# Mutating a minibinder against an HPF/RaiA family protein

The target is an HPF/RaiA family ribosome-associated protein from Bacteroidota.

Target sequence: MEILINSDNEVKMDQAGKDYFRAELQDSLKRFEDYVTRFEVYFSDETSNKDTPGDQKCVIEARIKGRNPEIVTSHASAQKAAFDASIDKIRTVLDRVIDQQRGH

Starting binder: NNASPIKAFSGPGYKKARKKGVFRKFIRSELFAELWDLLMEVVNNPTEEVFEEAERRLEEIKRRALKKFGDNEDIKRLFELLLEGVEEARREAQ

All structures and binding outcomes here come from computed models of the two proteins together, not from measurements.

## Step 1: R28N

Problem: What happens when R28, in the starting binder's third helix, becomes a shorter, neutral asparagine?

Solution: Predicted binding is about the same, and R28 stays. Neither version has a reliable placement on the target, so there are no contacts to compare.

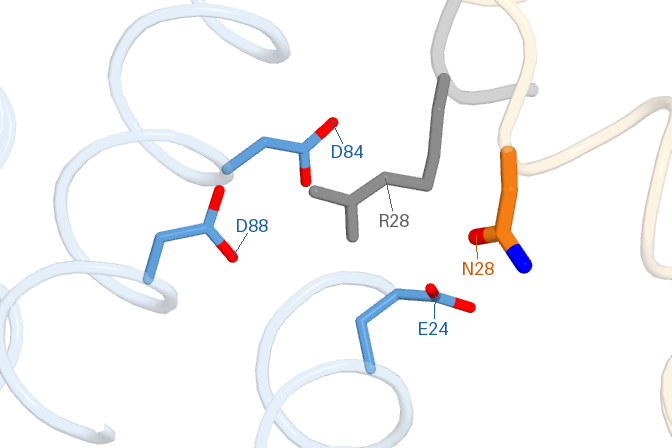
R28N near target E24, D84 and D88, with the old side chain gray, the new one orange and target residues blue. The close-ups each come from a single predicted structure, whose polar contacts are dashed; the text follows the consensus of the predictions, so the two can differ.

## Step 2: R28Y

Problem: How does an aromatic tyrosine fare at the same position?

Solution: R28Y is a predicted gain and becomes the best design so far. The binder now takes a defined position, with Y28 against target D84. The broad ring may give it a surface to settle on.

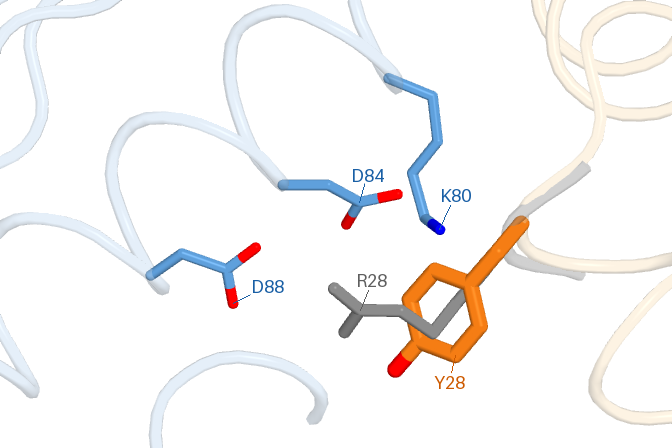
R28Y with target K80, D84 and D88.

## Step 3: S10Q

Problem: What comes of lengthening the binder's polar S10, in helix 1, to glutamine?

Solution: The variant is superior by the score, and Q10 is kept. Serine has no consistent partner, whereas glutamine grazes target A16 and D19, so the extra reach probably helps.

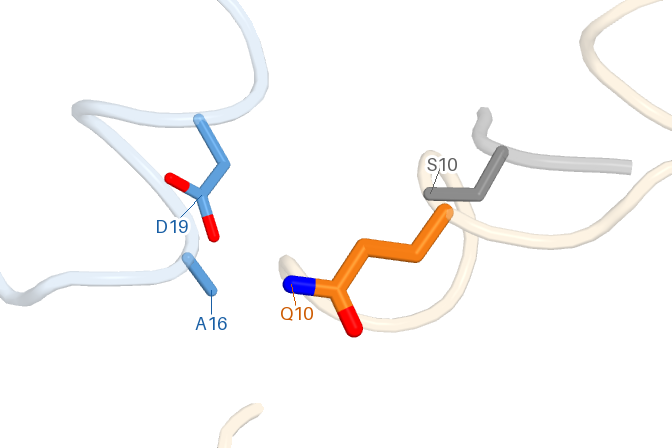
S10Q beside target A16 and D19.

## Step 4: F9V+Y14K+V43N

Problem: What if binder helices 1 and 2 each give up an aromatic ring, while a valine in helix 4 turns polar?

Solution: The predicted loss is large, and all three mutations are dropped. Beforehand, F9 and Y14 rest on target Y20, Y14 hydrogen-bonds to target E24, and V43 meets target D14. Afterward, the binder cannot be placed reliably. Stripping the rings from around target Y20 is a plausible cause, though no mutation is tested alone.

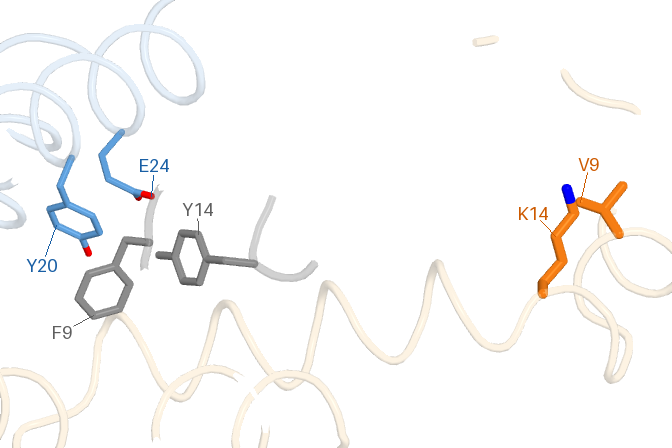
Y14K and F9V laid onto the earlier design's pose, with target Y20 and E24.

## Step 5: R18P

Problem: How does the binder respond to proline in place of R18 in helix 2?

Solution: It is expected to be a far weaker binder, so R18 stays. Arginine forms salt bridges with target E24 and D27 and lies against the latter, while the variant finds no dependable binding position. Proline removes the charge suited to this acidic patch and may also distort the helix.

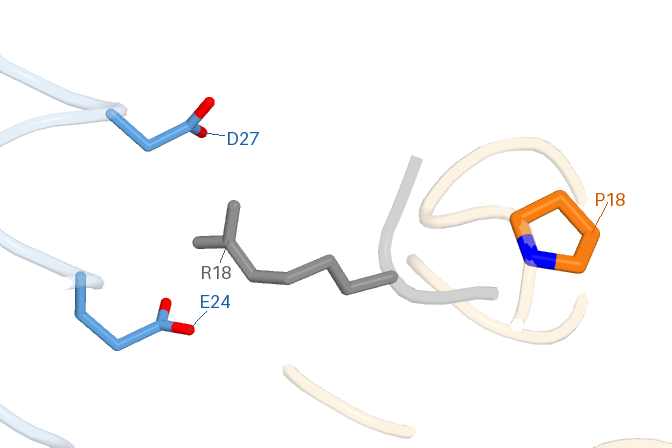
R18P laid onto the earlier design's pose, with target E24 and D27.

## Step 6: K16R+L31I+I61L

Problem: What do three conservative swaps in binder helices 2, 4 and 5 do?

Solution: They yield a predicted gain and are carried forward. None of these positions consistently touches the target before or after, so contacts do not explain the result.

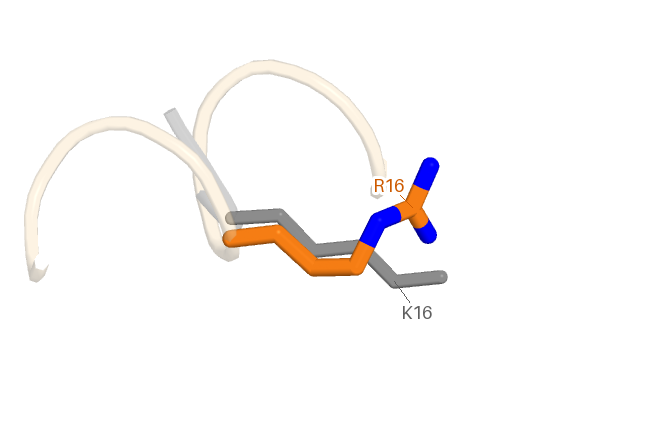
K16R, with no target residue close enough to draw.

## Step 7: F9L

Problem: What follows when F9 in binder helix 1 becomes leucine, smaller but still hydrophobic?

Solution: This is expected to be a stronger binder and becomes the best design so far. L9 still sits against target Y20. Elsewhere, binder I6 gains contact with target G17, Q10 hydrogen-bonds to the backbone of target A16, and Y14 hydrogen-bonds to target Y20, although binder R24 loses its salt bridge to target D27. Leucine may let the neighboring residues seat more closely.

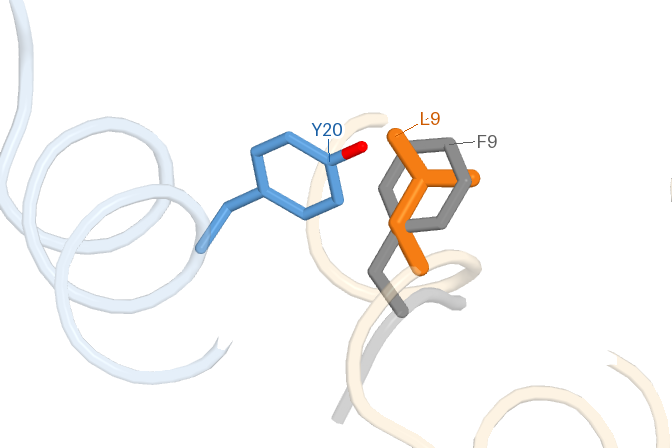
F9L beside target Y20.

## Step 8: L9G+M40Q

Problem: What is the effect of glycine at binder position 9, together with a polar glutamine in helix 4?

Solution: The pair is far inferior by the score and is discarded. L9 contacts target Y20 and M40 contacts target M13, but the variant has no trustworthy placement. Losing either hydrophobic contact could be responsible, and glycine may also loosen helix 1.

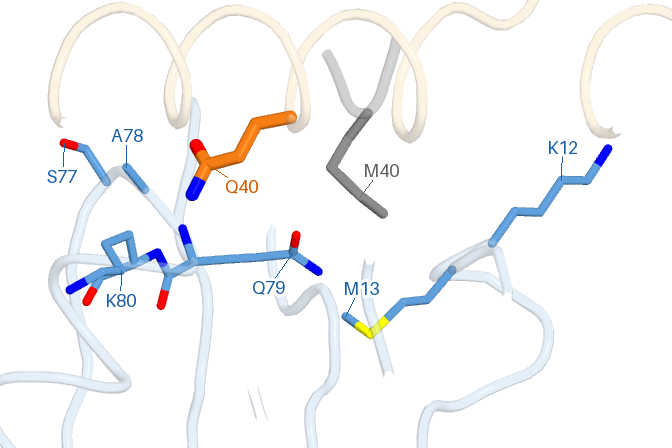
M40Q with target K12, M13, S77, A78, Q79 and K80.

## Step 9: G13A+E41Y

Problem: How does the binder fare with alanine for glycine in helix 2 and tyrosine for glutamate in helix 4?

Solution: It is superior by the score, and both mutations are kept. Neither position engages the target steadily in either version, but binder R24 regains its salt bridge to target D27. Alanine may steady helix 2, though the two effects cannot be separated.

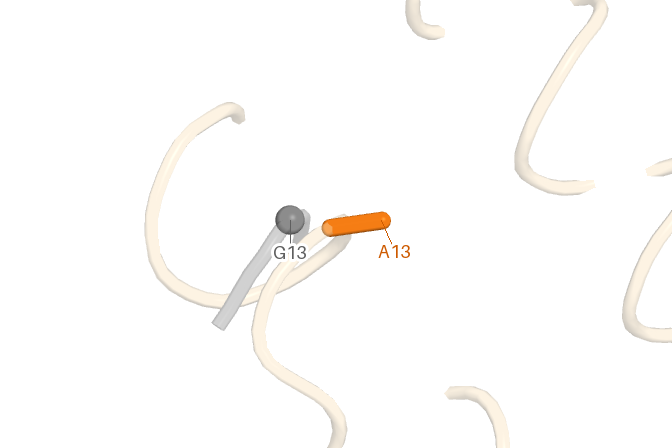
G13A, with no target residue near enough to show.

## Step 10: Y14F+Y28R+D37N+N44E

Problem: What if binder position 14 loses its hydroxyl, position 28 returns to arginine, and a negative charge moves along helix 4?

Solution: The result is a large predicted loss, and the set is rejected. F14 still leans on target Y20 but cannot hydrogen-bond to it or to target E24. E44 stays against target K12 without N44's hydrogen bond to its backbone, and N37 preserves the contact with target A78. R28 adds salt bridges to target D84 and D88 but approaches the positive target R91. The missing hydrogen bonds are plausible causes.

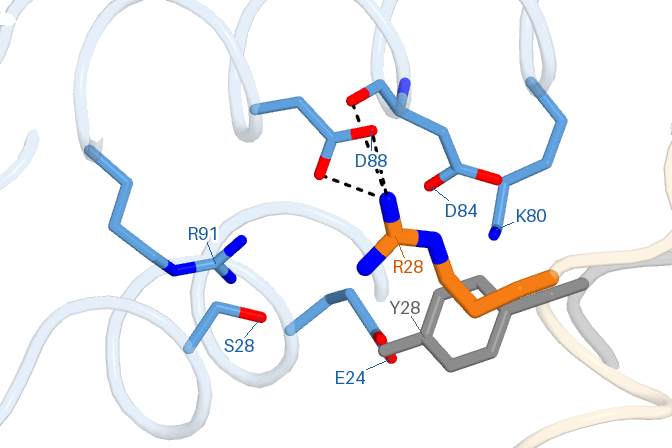
Y28R with target E24, S28, K80, D84, D88 and R91.

## Step 11: Y28R

Problem: What does Y28R do on its own?

Solution: It is level by the score, so Y28 remains. Arginine keeps the packing against target D84 and forms salt bridges to target D84 and D88, perhaps offset by repulsion from target R91. This suggests that step 10's loss involves at least one of its other mutations.

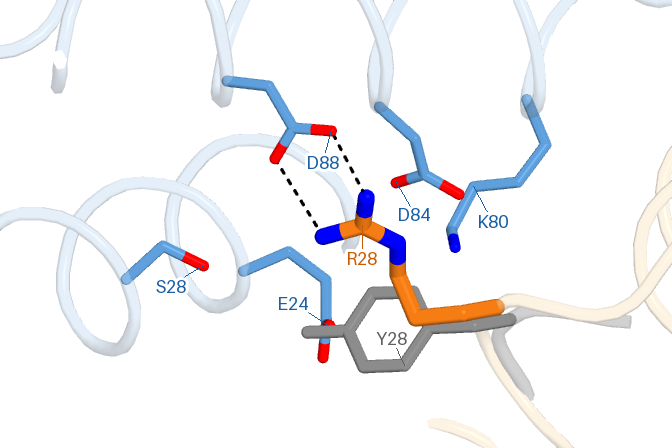
Y28R near target E24, S28, K80, D84 and D88.

## Step 12: F32S

Problem: What happens when F32 in binder helix 4 becomes a small, polar serine?

Solution: The variant is expected to be a much weaker binder, and F32 is retained. The ring lies against target Y20 and K80, and with serine the model cannot settle on a complex. An aromatic ring and a lysine's long carbon chain probably need a bulky, nonpolar partner.

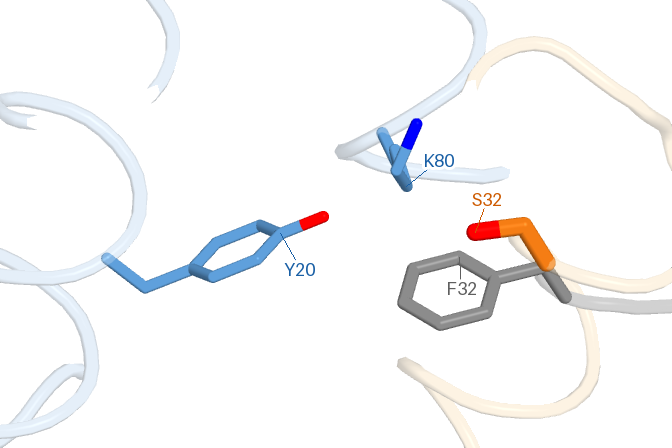
F32S with target Y20 and K80.

## Step 13: R77E

Problem: How does reversing a charge in binder helix 6 affect the design?

Solution: There is no clear predicted change, and R77 stays. Neither residue holds a contact with the target, which fits a position away from the interface.

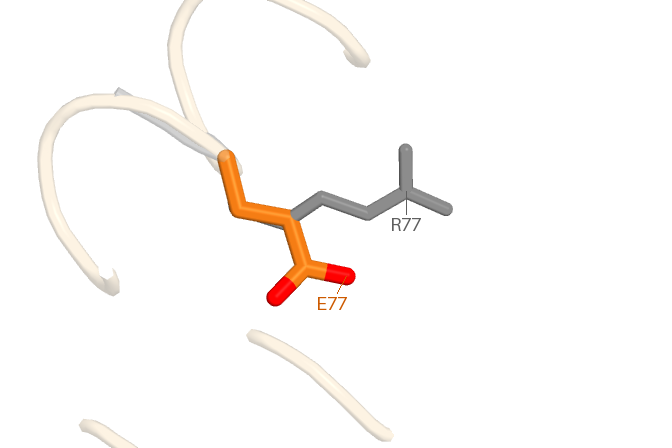
R77E, with no target residue within drawing range.

## Step 14: I6V+R18L+F32L

Problem: What results from shrinking two hydrophobic side chains, in binder helices 1 and 4, while making position 18 nonpolar?

Solution: The combination is far inferior by the score and is set aside. The binder docks differently: position 6 moves from target A16 and G17 to target Y20. L18 lacks the salt bridges to target E24 and D27 and only brushes target D84, while position 32 leaves target Y20 and K80 to skim target A78. Steps 5 and 12 cast suspicion on positions 18 and 32, but do not test these substitutions.

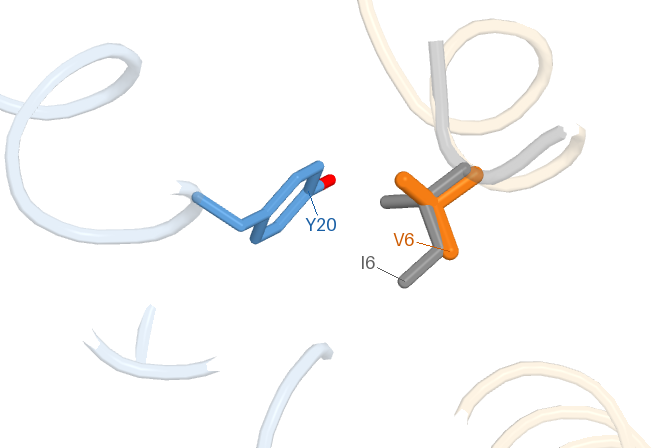
I6V near target Y20, with the old binder laid onto the new pose.

## Step 15: L9I+Y14T+R18K+M40R

Problem: How does the binder do with beta-branched residues at positions 9 and 14, lysine at 18 and arginine at 40?

Solution: It takes a large predicted loss, and nothing is carried forward. The old residues contact target Y20, E24, D27 and M13, whereas the variant has no reliable docking position. Threonine may be too short to replace tyrosine's hydrogen bonds, and arginine may suit the nonpolar target M13 poorly, but no single cause is established.

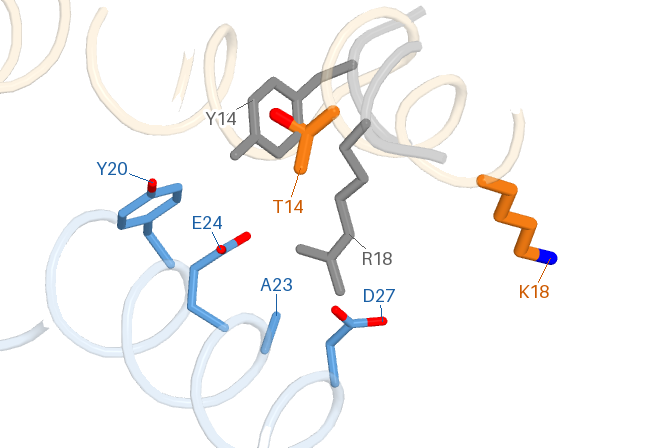
R18K and Y14T laid onto the earlier design's pose, with target Y20, A23, E24 and D27.

## Step 16: K15R+G21P+Y28R+A89F

Problem: What happens when Y28R comes with mutations in binder helices 2, 3 and 6?

Solution: The set brings a predicted gain and becomes the best design so far. R28 rests on target D84 as tyrosine does and adds salt bridges to target D84 and D88, now without the close approach to target R91. The other positions have no lasting target contact before or after. Since Y28R alone is neutral, they may help by adjusting the binder's shape.

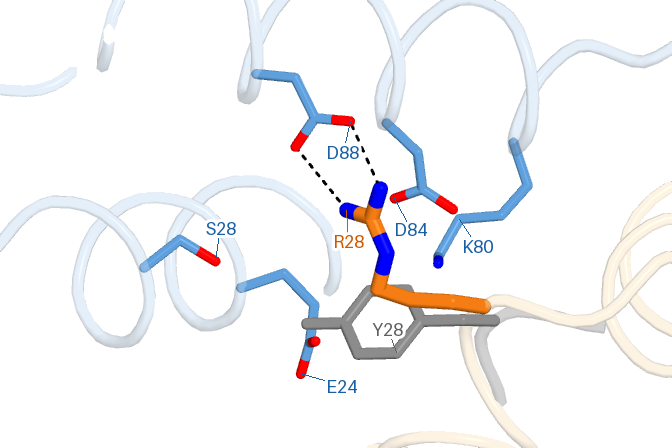
Y28R alongside target E24, S28, K80, D84 and D88.

## Step 17: R15K+D37S

Problem: What if binder position 15 returns to lysine and D37 in helix 4 shortens to serine?

Solution: The variant is expected to bind about equally well and is not adopted. Position 15 still has no regular partner, and S37 only grazes target A78 where D37 sits against it. That contact appears to contribute little.

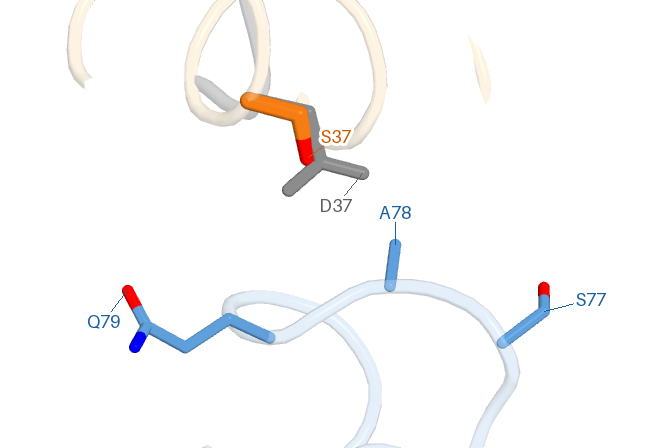
D37S with target S77, A78 and Q79.

## Step 18: I27N

Problem: What does a polar asparagine do in place of I27 in binder helix 3?

Solution: It is comparable by the score, so I27 stays. Both residues hydrogen-bond to target K80 through their backbone. Asparagine adds hydrogen bonds to target Y20 and K80, but these may only repay the cost of taking its amide out of water.

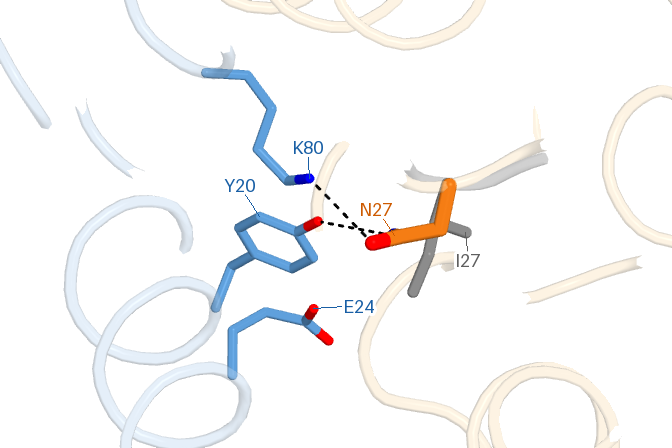
I27N with target Y20, E24 and K80.

## The resulting design and the target's preferences

The best design overall comes from step 16 and is expected to be a far stronger binder than the start, with a confidently modeled interface. It carries F9L+S10Q+G13A+K15R+K16R+G21P+L31I+E41Y+I61L+A89F, and position 28 is arginine again.

Final binder: NNASPIKALQGPAYRRARKKPVFRKFIRSEIFAELWDLLMYVVNNPTEEVFEEAERRLEELKRRALKKFGDNEDIKRLFELLLEGVEEFRREAQ

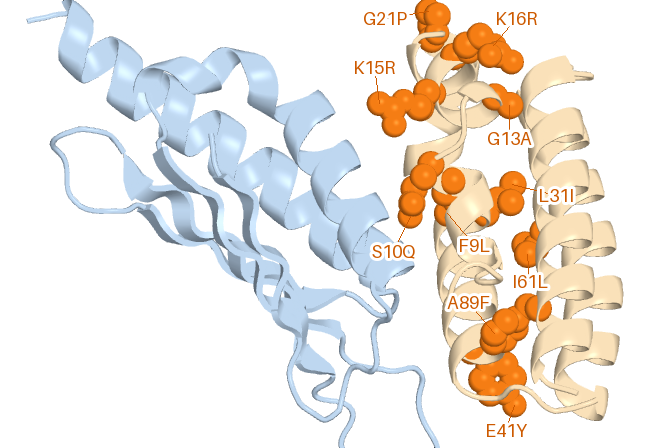
The whole final complex, with the target pale blue, the binder pale orange and side chains that differ from the start as orange spheres.

The predictions favor a hydrophobic cluster around target Y20. On the binder, this means leucine at 9, phenylalanine at 32, and tyrosine at 14, which also hydrogen-bonds to target Y20 and E24. Binder W36, never mutated, spans target G17, Y20, F21, Q79 and K80. Nonpolar binder residues extend the patch: I6 on target A16 and G17, M40 on target M13, and V43 on target D14.

For the target's acidic residues, the models favor binder arginines: R18 pairs with target E24, R24 with target D27, and R28 with target D84 and D88, although tyrosine at 28 does about as well in a direct comparison. Amides at binder Q10 and N44 reach the target backbone at A16 and K12, respectively.

The predictions argue against proline at binder position 18, serine at 32, and combinations that strip away several hydrophobic contacts or hydrogen bonds. Binder positions 27, 37 and 77 tolerate some change, and extra polar contacts alone do not guarantee a predicted gain.